The target is a bacterial alpha-mannosidase, possibly a single domain of it, with the sequence: MFNQALVIEAVKLAEDGSGDVIVRLYESLGERSTGLITANFESRMVQSVDLLERPVEAPGVKPGVGAAELTLRPFQLVTLRFSR

The starting design is a 93-residue minibinder: DDITIVIFPFPDDKLIIAIAISKNKPVIFAARYKDDDDDEELEFELAEIDDKDEEDIVKEFQEFLEKYLGEYLSQKDIEELVKALEELLDQLD

The two are predicted to dock like this:
């Protein structure tokens, strides 16, 4: 089932030229929402990042290999990095 | 409550294509990174799923790929992207 609460806002390549992928998303319904985000390529790590695309801890983001588990608060914005 | 996003990175061409569902619409993100200071990003919304048949949505996507990204994508790349869209649309039953 598709999760309508979580909205992908942007997808881009990382600024450092590594080939990593940056995904920006947010909770859109004003509710606490959970989900799992994955991609169709092998990823060594999926984790939250700051505006400089550097790893940080973010509330409700559980990083992992190949996927990240998300438990987002209402309207929470998260930036994720899919490392190759 | 899974988020589904399908990402096709083409790093040698400095290109990324992603397909996601946003607000009941398939949305295509395409970004090209040039070797100069400016990046080009394209975002393309397909028709809302309820407005058109799946076949029409898939055809629109394929035409977009051929028109705007055809010089970077092989026919096999296009077929894989179309298959990915079809799989995402099937998840919306």
């Amino acid at each position: 089932m598709f999760n309508q609460a979580l909205v992908i806002e942007a997808v881009k390549l990382a600024e450092d030229g590594s080939g990593d992928v940056i995904v920006r998303l947010y909770e859109s319904l004003g509710e606490r929402s959970t989900g799992l985000i994955t991609a169709n390529f092998e990823s060594r790590m999926v984790q939250s990042v700051d505006l400089l695309e550097r790893p940080v801890e973010a509330p409700g983001v559980k990083p992992g290999v190949g996927a990240a588990e998300l438990t987002l608060r209402p309207f929470q914005l998260v930036t994720l990095r899919f490392s190759r | 409550d899974d988020i589904t996003i399908v990402i096709f990175p083409f790093p040698d061409d400095k290109l990324i294509i992603a397909i996601a569902i946003s607000k009941n619409k398939p949305v295509i993100f395409a970004a090209r990174y040039k070797d100069d200071d400016d990046d080009e990003e394209l975002e393309f919304e397909l028709a809302e799923i309820d407005d058109k048949d799946e076949e029409d949505i898939v055809k629109e996507f394929q035409e977009f790929l051929e028109k705007y990204l055809g010089e970077y994508l092989s026919q096999k790349d296009i077929e894989e992207l179309v298959k990915a869209l079809e799989e995402l649309l099937d998840q919306l039953d």

The site is largely a surface of β-strands. At the start, the binder's first strand lies along target residues L36 to F41, while its second and third cover the target stretch from I8 to L13. All structures and binding changes described here are computational predictions, not observations. Each step modifies the parent, meaning the best design so far.

## Step 1: position 8

The replacement is F to Y at position 8, where the phenylalanine only grazes target N40. Predicted affinity stays about the same, and the parent is retained. The tyrosine finds no lasting contact, so its hydroxyl seems to add little.

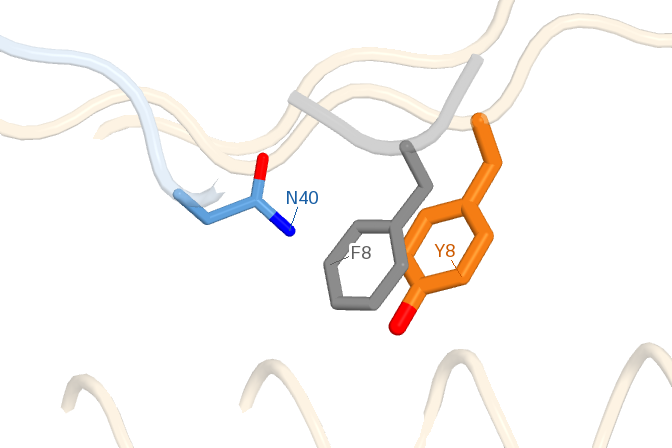
F to Y at position 8 near target N40, with the old side chain gray, the new one orange and target residues blue. Dashes in these pictures mark polar contacts in a single prediction; a bond that most other predictions lack is treated as absent in the text.

## Step 2: position 22

Binder S22, in slight contact with target V7, becomes E. This variant is predicted to bind more strongly, and it becomes the parent. The glutamate packs against target I8 and hydrogen-bonds to its backbone, probably because it reaches farther than serine.

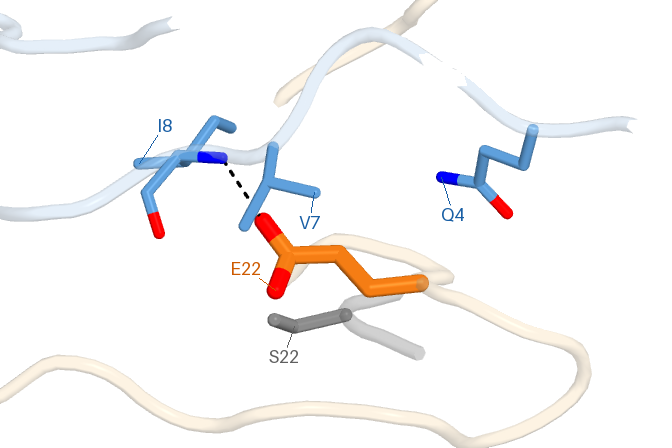
S to E at position 22, with target Q4, V7 and I8.

## Step 3: positions 9, 25 and 50

The replacements are P to Y at position 9, K to L at 25 and D to K at 50. Only the proline has a steady contact, with target R84. Introducing them gives tighter predicted binding, and all are carried forward. The pose shifts: binder Y9 packs against target L13, F41 and R84, binder L25 forms a backbone hydrogen bond to target Q4, and the first strand gains backbone bonds. Removing proline may favor strand pairing, but no replacement is isolated.

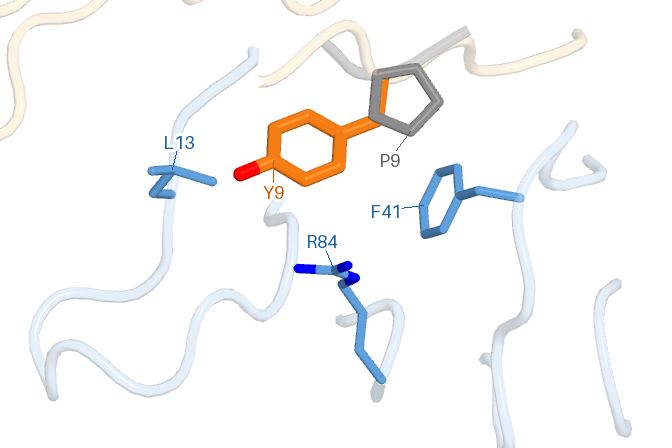
P to Y at position 9, with target L13, F41 and R84 and the old binder overlaid on the new pose.

## Step 4: positions 5, 8 and 25

This step makes I to F at position 5, F to M at 8 and L to F at 25. The old residues contact target L36 to T38, N40 and Q4, respectively. Swapped into the parent, the set severely impairs predicted binding and is discarded. No reliable pose emerges. A ring at position 5 may crowd the paired strands, although the other replacements could contribute.

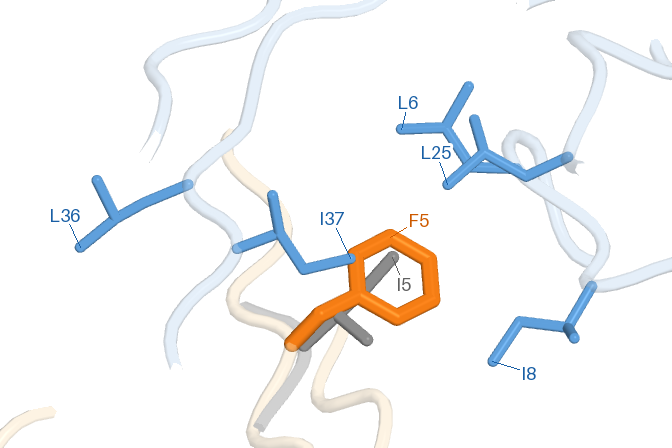
I to F at position 5, with target L6, I8, L25, L36 and I37.

## Step 5: positions 22 and 80

Binder E22, now bonded to the backbone of target A5 and packed against Q4, becomes F. Binder E80, which brushes target N40, becomes K. Predicted affinity goes down, so the parent stands. The lysine hydrogen-bonds to N40, while the phenylalanine packs against Q4 and A5 without the backbone bond, a possible source of the loss.

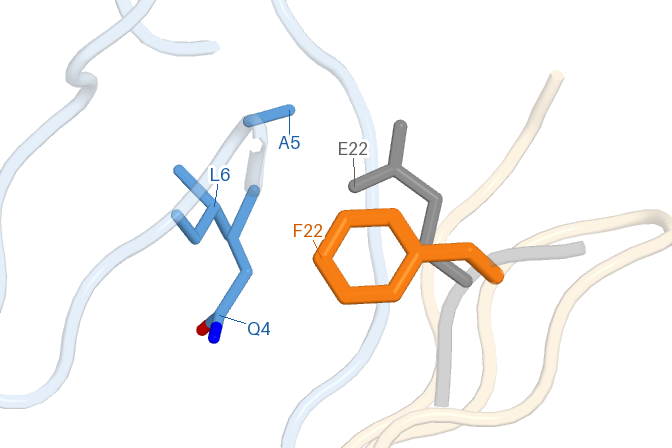
E to F at position 22, with target Q4, A5 and L6.

## Step 6: position 7

The replacement is I to N at position 7. The isoleucine packs against target V23, I37, F41 and F82, and its backbone pairs with T38 and N40. The variant is expected to bind far more weakly and is dropped. The asparagine only skims N40, the pose shifts, and binder residues 3 and 5 lose backbone bonds. A polar amide apparently cannot anchor the strand in this hydrophobic patch.

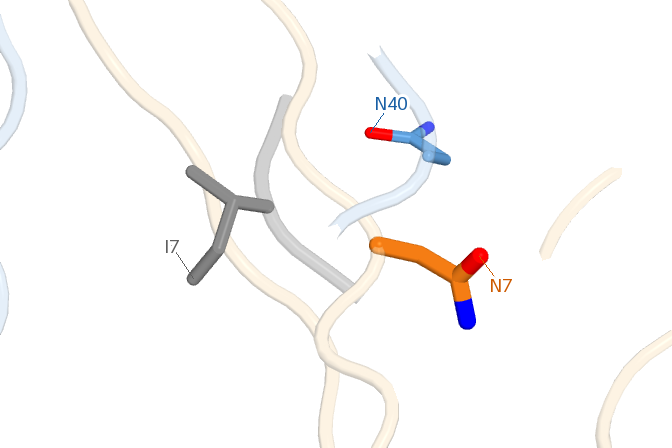
I to N at position 7, with target N40 and the old binder overlaid on the new pose.

## Step 7: positions 1 and 3

Here we make D to S at position 1, which grazes target T34, and I to T at 3, which packs against target A5 and L6 and pairs with T34 and L36. The model predicts tighter binding, making this the new parent. Binder S1 has no steady contact, while T3 keeps L6 and both backbone pairings. Threonine suits β-strands, but the contacts do not explain the gain.

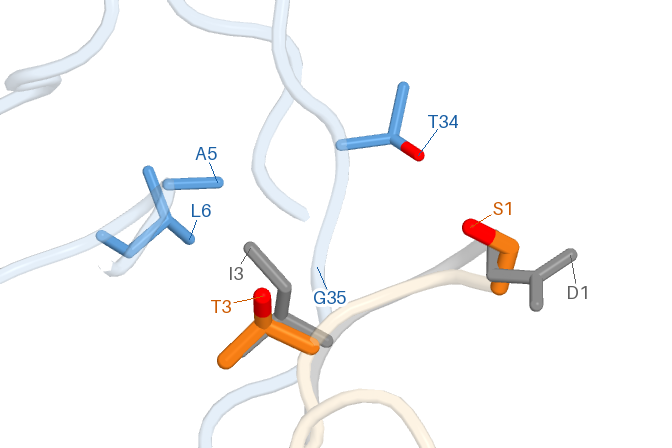
I to T at position 3 and D to S at 1, with target A5, L6, T34 and G35.

## Step 8: positions 9 and 29

The replacements are Y to F at position 9, which touches target L13, F41 and R84, and F to Q at 29, which spans target I8 to V11. Together they impair computed binding and are not kept. Binder F9 loses L13 but gains a backbone bond to target N40. Binder Q29 retains only I8, hydrogen-bonding to its backbone. The loss of broad aromatic coverage is a plausible cause.

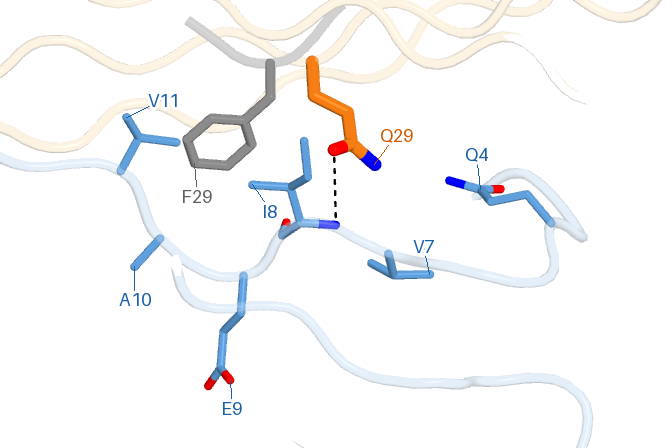
F to Q at position 29, with target Q4 and V7 to V11.

## Step 9: positions 16 and 19

Both positions change from I to L. Binder I16 packs against target V11, K12, L13 and V21, whereas I19 has no lasting contact. Predicted affinity goes up, and the variant becomes the parent. Binder L16 keeps the same partners, and binder V6 and I7 gain target A39, though I7 loses F41. Subtle repacking may be responsible, but neither leucine can be credited alone.

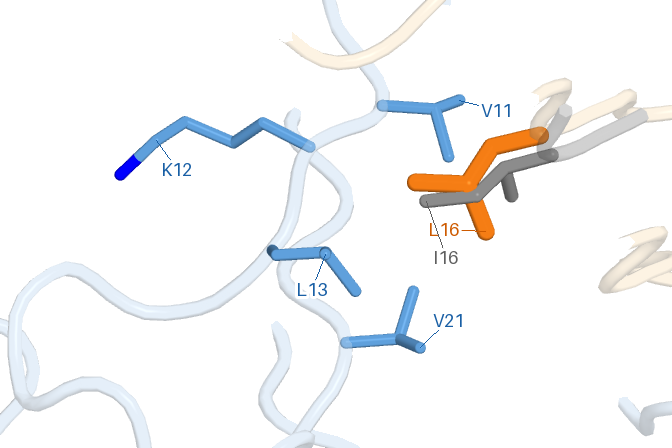
I to L at position 16, with target V11, K12, L13 and V21.

## Step 10: position 16

Binder L16, resting on those same target residues, becomes D. This variant is expected to bind much more weakly, and it is set aside. The model finds no dependable pose. Burying a carboxylate among valines and leucine is probably too costly, even with target K12 nearby.

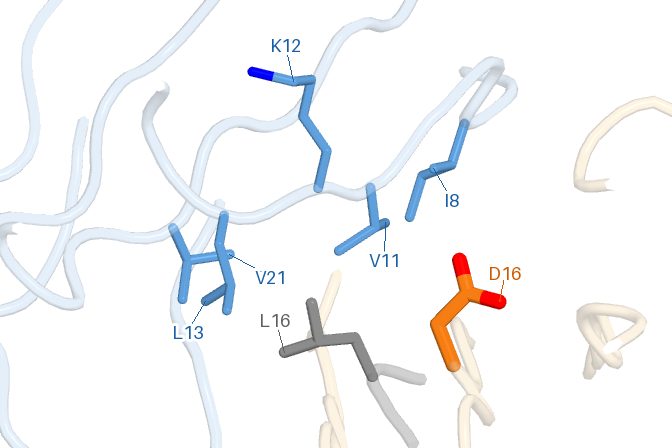
L to D at position 16, with target I8, V11, K12, L13 and V21.

## Step 11: positions 4, 20 and 31

This step makes T to L at position 4, A to N at 20 and A to V at 31. Binder T4 grazes target L36, A31 grazes target V11, and A20 has no steady partner. Introducing them gives far looser predicted binding, leaving the parent in place. Binder L4 packs against L36, N20 bonds to the backbone of target L6, and V31 still only grazes V11. These contacts do not account for the drop.

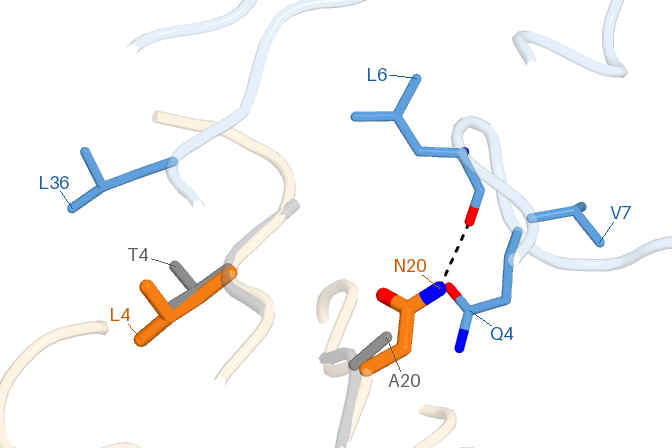
A to N at position 20 and T to L at 4, with target Q4, L6, V7 and L36.

## Step 12: positions 4 and 42

T to L at position 4, beside target L36, now accompanies L to E at 42, which has no steady contact. The pair impairs modelled binding and is discarded. Binder L4 again packs against L36, and E42 finds no partner. The milder loss hints that enlarging position 20 or 31 was costly in step 11, though nothing is isolated.

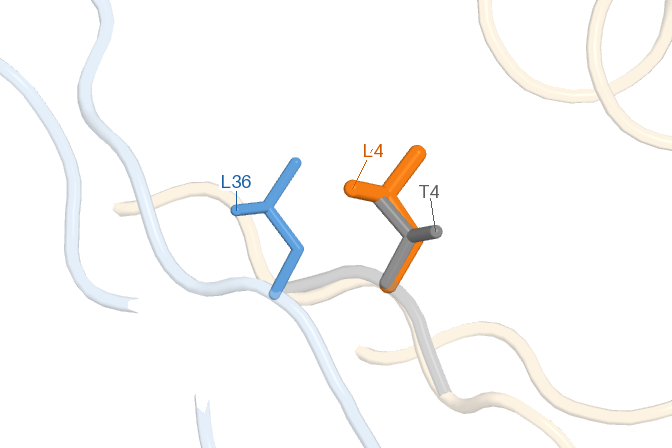
T to L at position 4, with target L36.

## Step 13: positions 45 and 48

The replacements are E to H at position 45, which brushes target Q4, and E to V at 48, which packs against target F2 and bonds to its backbone. Predicted affinity is essentially unchanged, and the parent stays. Binder H45 packs against target M1, while V48 loses contact. These loop interactions may be minor or may offset each other.

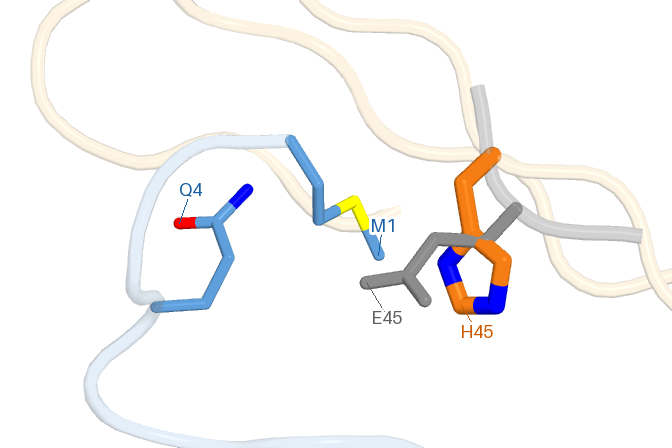
E to H at position 45, with target M1 and Q4.

## Step 14: positions 2, 5 and 29

We make D to K at position 2, I to E at 5 and F to Y at 29. Binder D2 hydrogen-bonds to target T34, I5 packs against target L6, I8 and I37, and F29 covers target I8 to V11. Much weaker binding is expected, and the variant is dropped. No credible pose forms. A charge in the hydrophobic seat of position 5 is the likeliest cause, though not the only candidate.

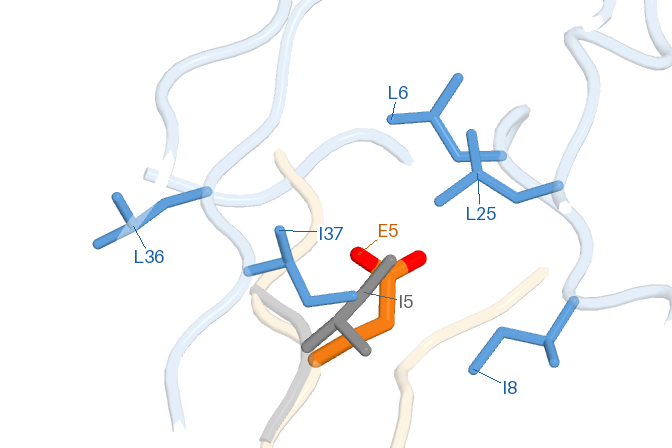
I to E at position 5, with target L6, I8, L25, L36 and I37.

## Step 15: positions 5 and 7

The replacements are I to V at position 5, packed against target L6, I8 and I37, and I to Y at 7, packed against target V23, I37, A39 and F82. With both, predicted binding is far looser, so neither is kept. The binder adopts a different pose, with V5 grazing target V11 and Y7 bonded to that residue's backbone. Size evidently matters here, perhaps because tyrosine overfills its site.

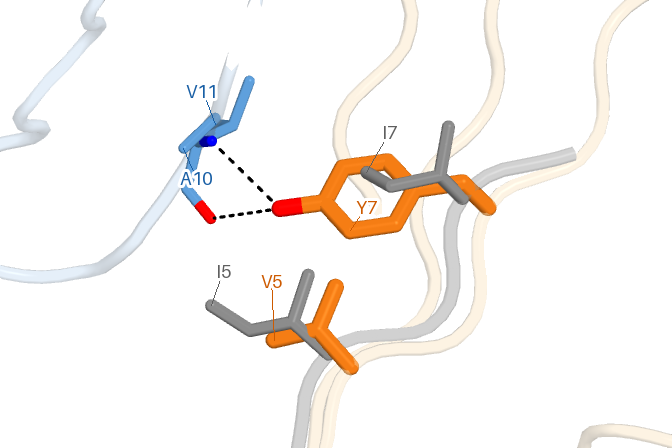
I to Y at position 7 and I to V at 5, with target A10 and V11 and the old binder overlaid on the new pose.

## Step 16: position 14

Binder K14, which has no lasting target contact, becomes N. This change sharply impairs predicted binding and is not retained. The asparagine also lacks a partner, so the contacts offer no explanation. An effect on the binder's own second strand is conceivable.

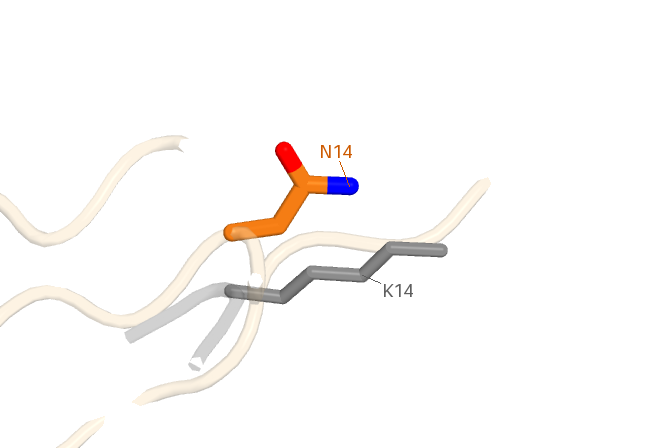
K to N at position 14, with no target residue close enough to draw.

## Step 17: positions 8, 27 and 48

This step makes F to Y at position 8, V to F at 27 and E to A at 48, which touch target N40, Q4 and F2, respectively. Predicted affinity falls, and the parent stands. Each new residue keeps its partner, though binder A48 lacks the hydrogen bond to F2. Steps 1 and 13 tolerated changes at 8 and 48, which tentatively implicates the bulk at 27.

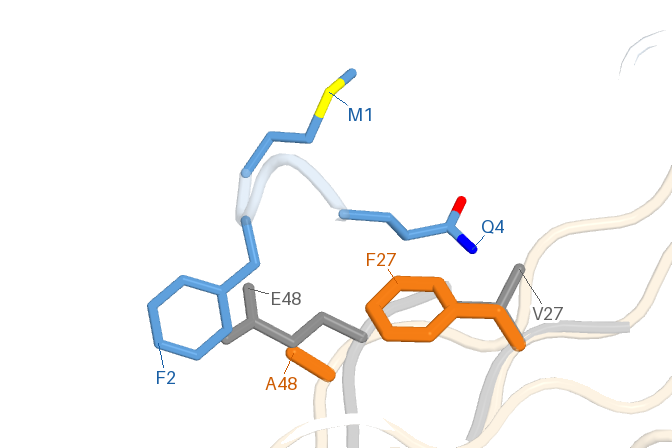
V to F at position 27 and E to A at 48, with target M1, F2 and Q4.

## Step 18: positions 5, 10 and 27

The replacements are I to M at position 5, packed against target L6, I8 and I37, F to Y at 10, grazing target N40, and V to F at 27, against target Q4. The variant is predicted to bind far more weakly and is discarded. Binder M5 keeps its backbone pairing but loses L6, Y10 has no steady contact, and F27 remains on Q4. Methionine may fit less well than branched isoleucine, although the effects cannot be separated.

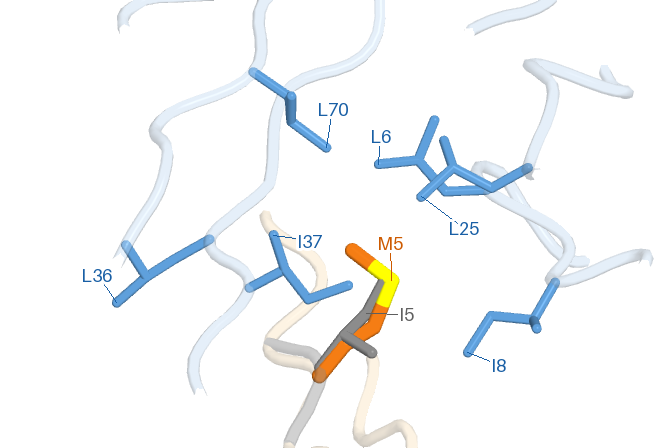
I to M at position 5, with target L6, I8, L25, L36, I37 and L70.

## The resulting interface

The best design comes from step 9 and also carries the replacements of steps 2, 3 and 7. It has a confidently modelled interface and is predicted to bind far better than the start: SDTTIVIFYFPDDKLLIALAIEKNLPVIFAARYKDDDDDEELEFELAEIKDKDEEDIVKEFQEFLEKYLGEYLSQKDIEELVKALEELLDQLD

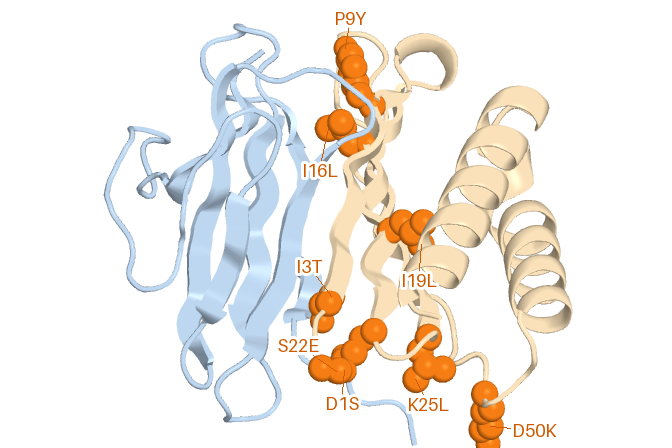
The final complex, with the target pale blue, the binder pale orange and side chains that differ from the start as orange spheres.

The predictions favor a binder strand whose positions 3, 5 and 7 pair with the target backbone from T34 to N40. Isoleucine is preferred at 5, against target L6, I8 and I37, and at 7, against target V23, I37, A39 and F82. Every variant altering either is predicted to fare far worse, although position 5 is never changed alone. Binder position 16 calls for an aliphatic residue such as leucine, facing target V11, L13 and V21.

Around this core, the favored design places tyrosine at 9 against target F41 and R84, phenylalanine at 29 across target I8 to V11, and glutamate at 22 within reach of the target backbone. The predictions argue against polar or charged residues at the hydrophobic anchors and, less firmly, against added bulk at binder positions 4, 20, 27 and 31. They also favor keeping binder K14, even though it makes no steady contact with the target.